# Substitutions in a nanobody against a DJ-1/PfpI domain-containing protein

The target is a DJ-1/PfpI domain-containing protein: MSRTSTTKVLLFVGDWVEDYEAMIPTQGLQMLGIQVDVVGPDKKRGQLVLSCIHDFERGHIDGATDLAFANALGISAEKRHMQFQLPSERYGHAILITKDFDKVNIEDYDGIFCPGGRAPEFLQMDDQVIEWIQRHSKAGKPIGSICHGIQMLATAGVLRGKICTGHPCCKPQAVMSGATWEPTNLMDTVVDGHIITAAEWTGTPGLLAAFAKAIGGSWTFSADKKL

The starting nanobody, numbered sequentially rather than by an antibody scheme: QVQLVESGGGLVQAGGSLRLSCAASGFTFSSYSMHWYRQAPGKEREWVAAIYAKTGRTHYADSVKGRFTISRDNAKNTVYLQMNSLKPEDTAVYYCNVLLLGSGGELADYWGQGTQVTVSA

Predicted structure:
């Protein structure tokens, strides 16, 4: 990689950000030599946010209340799985903040990455986060979004006239903001100009490949010499 | 309608100072970050400085750090650019800029007409 400056990505986190969708993009982009600044509102470098692991496995049910309630309603384990629209939620990693929020200059970044989980519910309410997404998008610079991360883009108004995807429950918000929703398999990536989107964490490999390409990087690996 | 009007440009000798003003109207000024850009002849428009609305934090392009200061007066709906230690390479038309989500749901840049700054050797 020939470089005169470091490629930089701004990655947004907050409490209950999806663990896979924060950790894997951070380290995947870092593997490519990209600087990833992990930020959250009111956070300074060295502080933490608590991530959440969302698990969609059938039969993983916590809490006696859920089981007792299902039993009282006569709902079988298999039927309960088919009827539930919400995953379990468990503590994930404490995600390290690597850059002071108050020191971010959006003009320094080549890409923005928006993980999902519950954090977008709060991040979309932060005027500074939204304004950075708007500035970055207006400059035509790449934005990667996964799962509920699409909520931040919808609120920012950057999806108007764009084809995108995300977690299925976010479709109404995206469409109301002017997007065309692409129904996808969970592993698919949707690329429309500088807006690169995927439904959930199983789509991370394709999303990161498309996102890294969009920020203008070129990576070459020699199979015989570098092995 | 959104209007931005720059003023305060002029001819100045290297090492001198100028203060640019940008009067804004047609939107809730205090709610939005304000930016300065410049465009030298034959070059692309380049970002110079920003002042963020919520925190009041300021940011600068490397080429002007330590010499330029952006500030705002929300009571007067005005953003300023104090330019010190001016160099010939600062010669450009200077524009103020705001980005709004418009009434039609489109994200739109608004620009002033610009003010000329010319720095003689």
């Amino acid at each position: 990689m020939s470089r005169t400056s470091t490629t930089k990505v701004l990655l947004f986190v907050g409490d209950w950000v999806e663990d896979y969708e924060a950790m894997i993009p951070t380290q995947g982009l870092q593997m490519l030599g990209i600087q990833v600044d992990v930020v959250g509102p009111d956070k300074k470098r060295g502080q933490l946010v608590l991530s959440c692991i969302h698990d969609f496995e059938r039969g993983h049910i916590d809490g006696a209340t859920d089981l007792a309630f299902a039993n009282a309603l006569g709902i079988s384990a298999e039927k309960r799985h088919m009827q539930f629209q919400l995953p379990s939620e468990r503590y994930g990693h404490a995600i390290l903040i690597t850059k002071d929020f108050d020191k971010v200059n959006i003009e320094d970044y080549d890409g923005i990455f928006c993980p999902g989980g519950r954090a977008p519910e709060f991040l979309q309410m932060d005027d500074q986060v939204i304004e950075w997404i708007q500035r970055h998008s207006k400059a035509g610079k790449p934005i990667g979004s996964i799962c509920h991360g699409i909520q931040m883009l919808a609120t920012a108004g950057v999806l108007r006239g764009k084809i995108c995807t995300g977690h299925p429950c976010c479709k109404p918000q995206a469409v109301m903001s002017g997007a065309t929703w692409e129904p996808t398999n969970l592993m698919d990536t949707v690329v429309d100009g500088h807006i690169i989107t995927a439904a959930e964490w199983t789509g991370t490999p394709g999303l990161l490949a498309a996102f890294a390409k969009a920020i203008g990087g070129s990576w070459t690996f020699s199979a015989d010499k570098k092995l | 309608q959104v209007q931005l009007v720059e003023s305060g440009g002029g001819l100045v000798q290297a090492g001198g100072s100028l203060r640019l003003s940008c009067a804004a109207s047609g939107f809730t000024f205090s709610s939005y970050s304000m930016h300065w850009y410049r465009q030298a002849p034959g070059k692309e428009r380049e970002w110079v400085a920003a002042i963020y609305a919520k925190t009041g934090r300021t940011h600068y392009a490397d080429s002007v750090k330590g010499r330029f200061t952006i500030s705002r007066d929300n009571a007067k709906n005005t953003v300023y650019l104090q330019m010190n230690s001016l160099k010939p390479e600062d010669t450009a038309v200077y524009y103020c800029n705001v980005l709004l989500l418009g009434s039609g749901g489109e994200l739109a840049d608004y620009w002033g007409q610009g003010t000329q700054v010319t720095v003689s050797a």

All structures and binding outcomes here are computed predictions, and none comes from a laboratory measurement.

## Step 1: Tyr52Thr

Problem: What happens when threonine replaces the binder's Tyr52, in the CDR2 loop?

Solution: The predicted effect is strongly negative. Tyr52 rests against target Gln128 and Trp132 and hydrogen-bonds to the Ile106 backbone. With threonine, the binder cannot be placed reliably, probably because the short side chain lacks the ring's surface and reach.

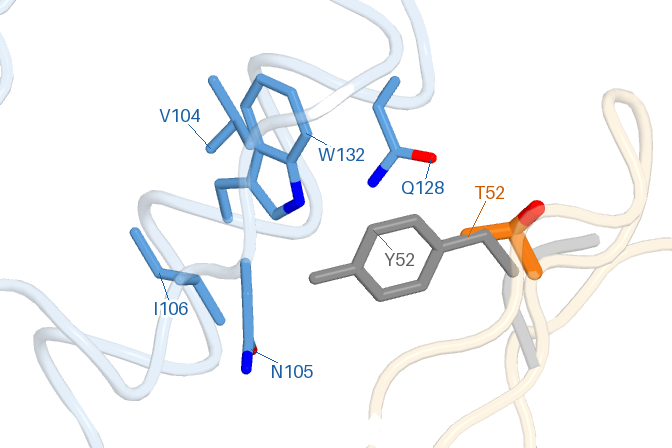
Tyr52Thr overlaid on the earlier pose, with the old side chain gray, the new one orange, and target residues including Ile106, Gln128 and Trp132 blue. Dashes in these pictures mark polar contacts in a single prediction; the text counts only contacts that most of the models share.

## Step 2: Leu107His

Problem: How does histidine fare in place of Leu107, in CDR3?

Solution: It has a negative predicted effect. Leucine touches target Gln134, and its backbone hydrogen-bonds to Lys138. Histidine instead bonds to target Gln134 and the Ala156 backbone, and touches Gly157. These additions may not repay the lost backbone bonds, here and between binder Ser33 and target Glu131.

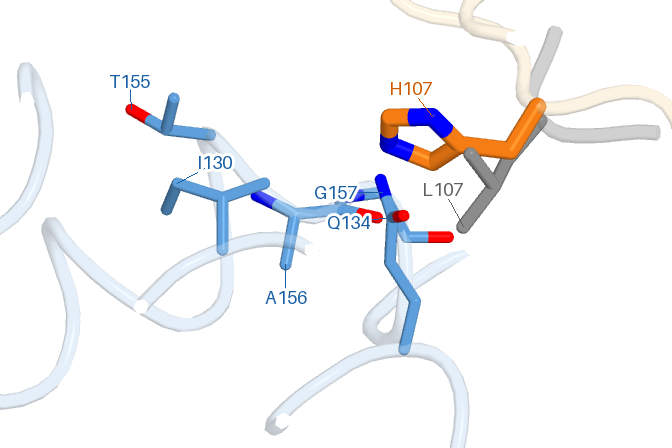
Leu107His beside target Gln134, Ala156 and Gly157.

## Step 3: Leu101Arg

Problem: What does a positive charge do at CDR3 position 101?

Solution: The predicted effect is negative. Leucine only grazes target Gln134, Ala156 and Gly157, and arginine merely brushes Gln134 and Thr155. The charge finds no partner, while binder Ser33 and Leu107 lose backbone hydrogen bonds to the target, which may explain the cost.

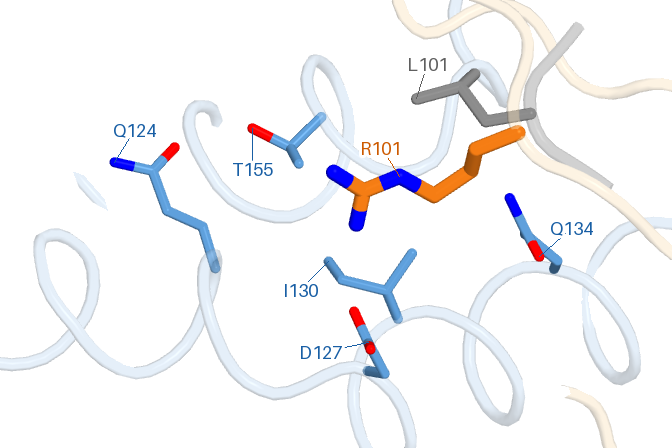
Leu101Arg near target Gln134 and Thr155.

## Step 4: Tyr52Val

Problem: Can hydrophobic valine stand in for the binder's Tyr52?

Solution: No, the predicted effect is strongly negative. Without the tyrosine that meets target Ile106, Gln128 and Trp132, no dependable binding arrangement emerges. Polar threonine and nonpolar valine fare alike, suggesting that both are too small.

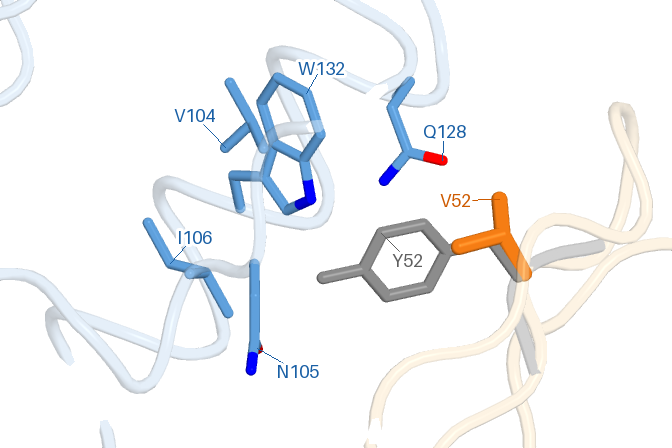
Tyr52Val overlaid on the earlier pose, with target Ile106, Gln128 and Trp132.

## Step 5: Leu99Ser

Problem: What follows from putting small, polar serine at CDR3 position 99?

Solution: A large negative effect is predicted. Leu99 lies against target Gln134, Arg135 and Lys138, whereas the serine variant has no convincing placement. These polar target residues have hydrocarbon stems, which plausibly suit a leucine neighbor.

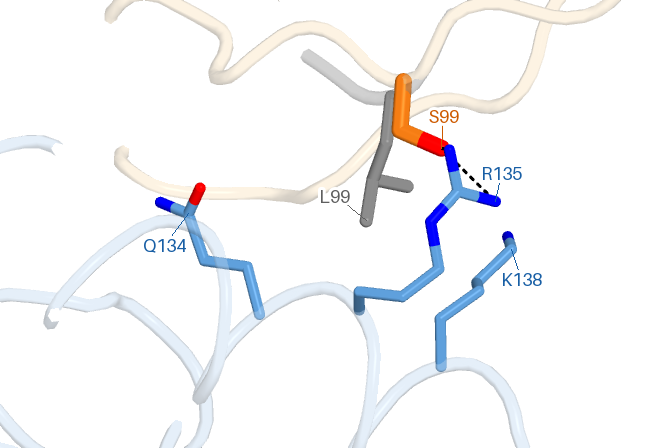
Leu99Ser with target Gln134, Arg135 and Lys138.

## Step 6: Leu107Asp

Problem: Does an acidic side chain suit binder position 107, near target Lys138?

Solution: Its predicted effect is negative. Aspartate keeps neither leucine's contact with target Gln134 nor its backbone bond to Lys138, and binder Gly104 loses its bond to target Arg160. An opposite charge nearby does not guarantee a salt bridge. The starting design remains the running best.

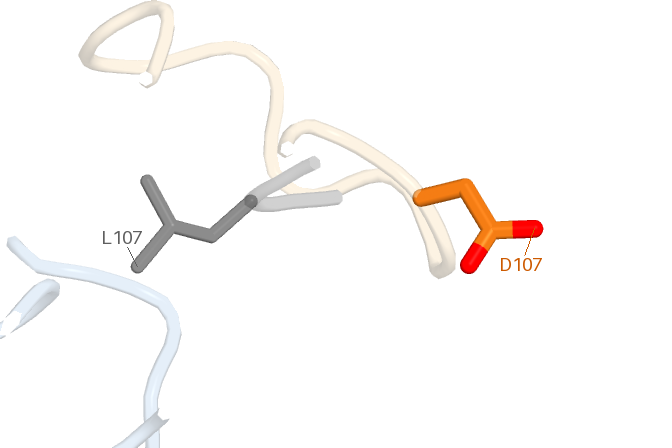
Leu107Asp, with no target residue close enough to draw.

## Step 7: Gly102Leu

Problem: What happens when leucine replaces flexible Gly102 in CDR3?

Solution: The predicted effect is positive, and Gly102Leu joins the running best. Neither residue touches the target steadily, but the binder shifts. Its His35 gains a hydrogen bond to target Glu131 and its Tyr37 one to Glu107, while its Ser33 and Trp47 give up contacts with those acids. Leucine may act indirectly by restricting the loop's shape.

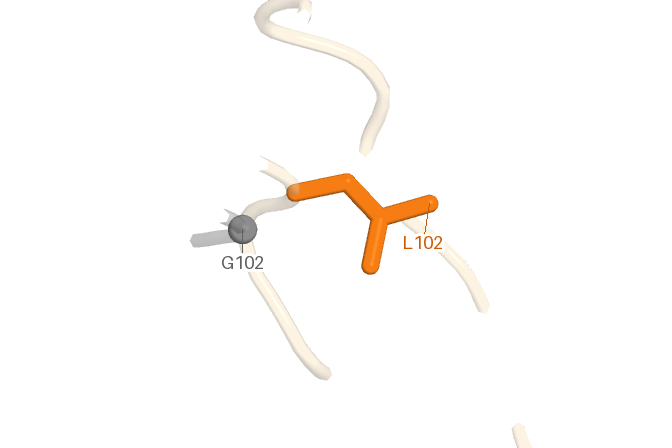
Gly102Leu, with no target residue within drawing range.

## Step 8: Leu99Ala

Problem: Is alanine, nonpolar but small, enough at binder position 99?

Solution: The effect is predicted to be strongly negative. In the running best, leucine sits against target Gln134 and Arg135; with alanine, the binder's placement becomes uncertain. Together with serine, this suggests that the position needs bulk.

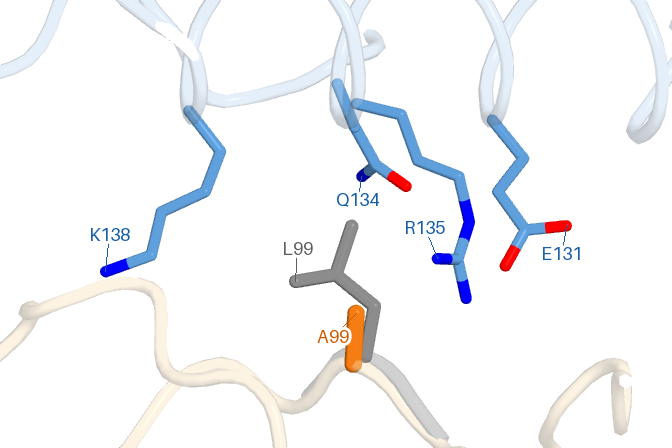
Leu99Ala overlaid on the earlier pose, near target Gln134 and Arg135.

## Step 9: Leu107Phe

Problem: How does a larger, aromatic side chain fare at binder position 107?

Solution: Phenylalanine has a negative predicted effect. It touches target Gln134 and Lys138, as leucine now does, and also reaches Gly157 and Val158. Binder Asp109 gains a salt bridge to target Arg135. However, the backbone hydrogen bond to Lys138 disappears, a loss that may outweigh these gains.

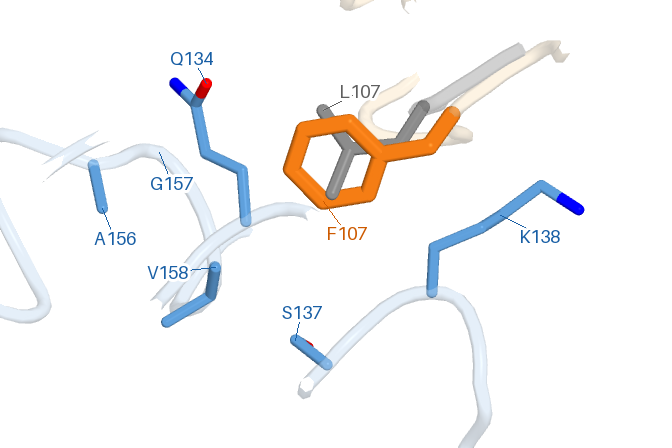
Leu107Phe among target Gln134, Lys138, Gly157 and Val158.

## Step 10: Thr58Leu

Problem: What comes of exchanging Thr58 in CDR2 for leucine?

Solution: A positive effect is predicted, so Thr58Leu is carried forward with Gly102Leu. Position 58 makes no lasting target contact before or after. Nearby, binder Lys54 gains a hydrogen bond to the target's Met125 backbone, and binder Thr55 settles against target Asp126, perhaps through an adjustment of the loop.

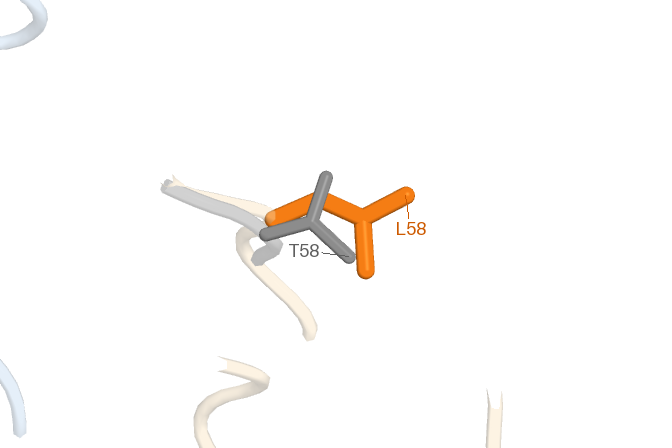
Thr58Leu, with no target residue near enough to show.

## Step 11: Arg57Gln

Problem: What if neutral glutamine replaces Arg57 in CDR2?

Solution: The predicted effect is negative. In the running best, arginine forms salt bridges with target Asp42 and Asp126 and a hydrogen bond with Gln128. Glutamine instead bonds to the target's Asp102 backbone. The binder shifts, losing its His35 and Tyr37 bonds to target Glu131 and Glu107. Arginine's charge probably helps hold the orientation.

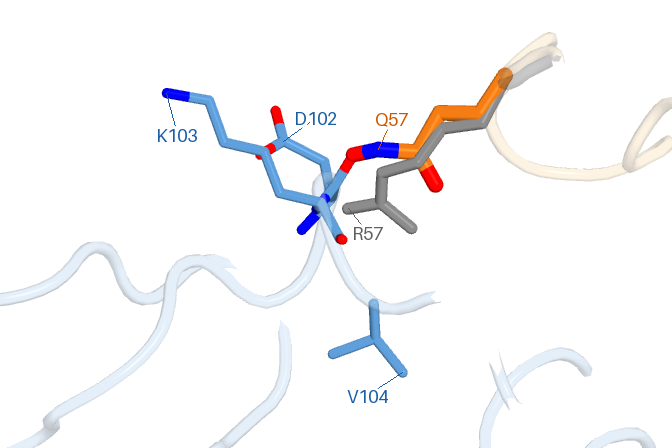
Arg57Gln with target Asp102, Lys103 and Val104.

## Step 12: Ser33Gly

Problem: What does removing the side chain of Ser33 in CDR1 do?

Solution: The predicted effect is about neutral, and the running best keeps serine. Ser33 now only skims target Asp127 and Glu131, and glycine still skims Glu131. Elsewhere, binder Tyr52 loses a hydrogen bond to target Trp132, while binder Arg57 gains contact with target Phe101.

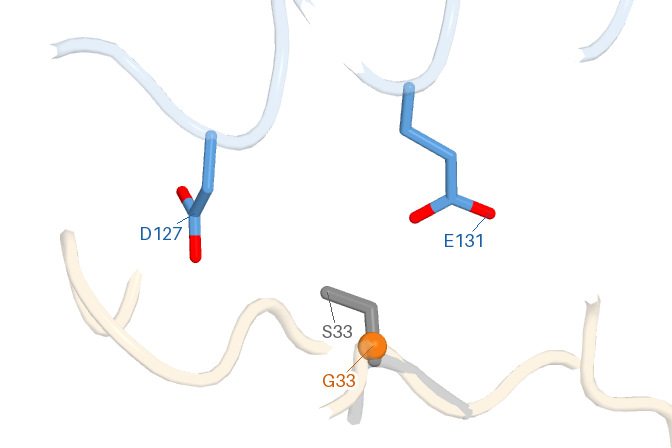
Ser33Gly near target Asp127 and Glu131.

## Step 13: Leu99Val

Problem: Can valine, one carbon smaller, replace the binder's Leu99?

Solution: Even this substitution has a strongly negative predicted effect. Valine keeps leucine's contact with target Arg135 but misses Gln134, and binder Thr55 and Lys65 also lose contacts. Leucine's length seems necessary to span both target residues.

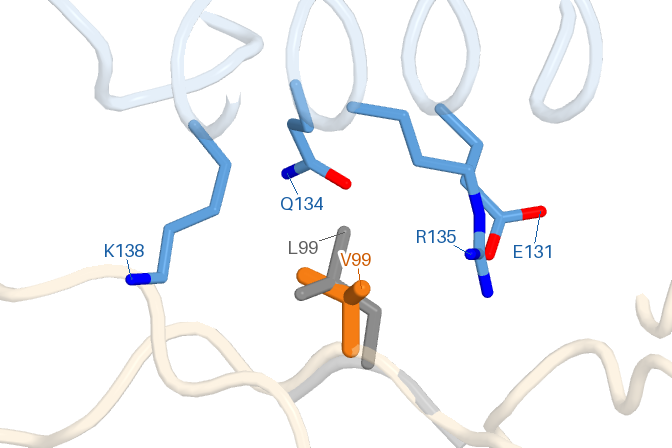
Leu99Val with target Glu131, Gln134, Arg135 and Lys138.

## Step 14: Thr55Asn

Problem: How does asparagine compare with Thr55 in CDR2?

Solution: The predicted effect is large and negative. Threonine touches target Asp126 and Asp127, bonding to the latter through both backbone and side chain. Asparagine keeps the backbone bond, but leaves Asp126 and bonds to target Gln128. Binder Ala53 and Lys54 each lose a hydrogen bond to the target, suggesting that the whole turn is disturbed.

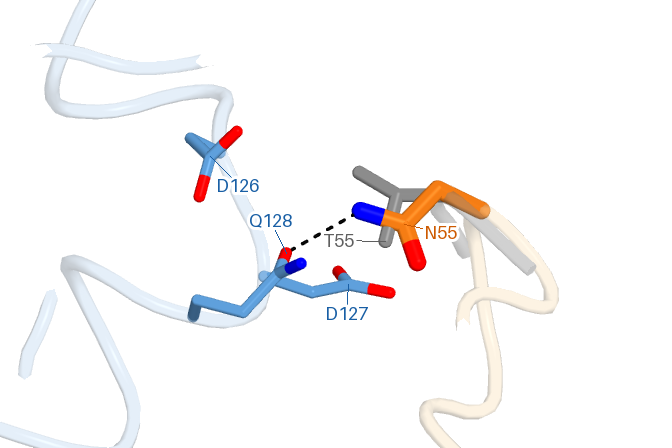
Thr55Asn with target Asp126, Asp127 and Gln128.

## Step 15: Thr55Val

Problem: What if valine replaces binder Thr55, trading a hydroxyl for a methyl group?

Solution: The predicted effect is positive, and Thr55Val enters the running best. Valine retains the contact with target Asp126 and the backbone bond to Asp127, while giving up the side-chain bond. Given asparagine's result, a compact branched shape seems to matter more than polarity. The contacts alone do not explain why valine beats threonine.

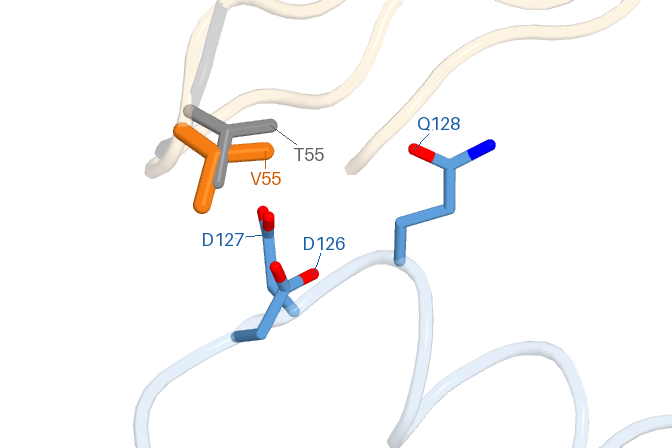
Thr55Val with target Asp126, Asp127 and Gln128.

## Thr55Val, Thr58Leu and Gly102Leu together

The overall best design carries these three substitutions, with a strongly positive predicted effect relative to the start: QVQLVESGGGLVQAGGSLRLSCAASGFTFSSYSMHWYRQAPGKEREWVAAIYAKVGRLHYADSVKGRFTISRDNAKNTVYLQMNSLKPEDTAVYYCNVLLLLSGGELADYWGQGTQVTVSA

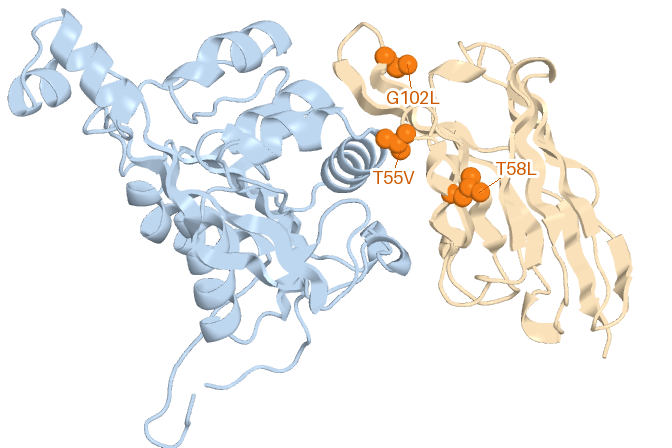
The final complex, with the target pale blue, the binder pale orange, and Thr55Val, Thr58Leu and Gly102Leu as orange spheres.

## What this target wants from a binder

The predictions favor a tyrosine at binder position 52, against target Gln128 and Trp132, and a leucine at 99, spanning target Gln134 and Arg135. Every smaller replacement tried at either position is very costly. At binder position 107, they prefer leucine, with its backbone bond to target Lys138, over histidine, aspartate or phenylalanine.

Polar contacts complete the modelled interface. Binder Arg57 pairs with target Asp42 and Asp126. Binder His35, Tyr37 and Asn97, never varied here, hydrogen-bond to target Arg135, and the binder's backbone from 53 to 55 holds target Asp127.

The predictions also favor compact, branched valine at 55 and leucines at 58 and 102, which appear to help indirectly. They argue against asparagine at 55 and against exchanging the charged Arg57 for glutamine.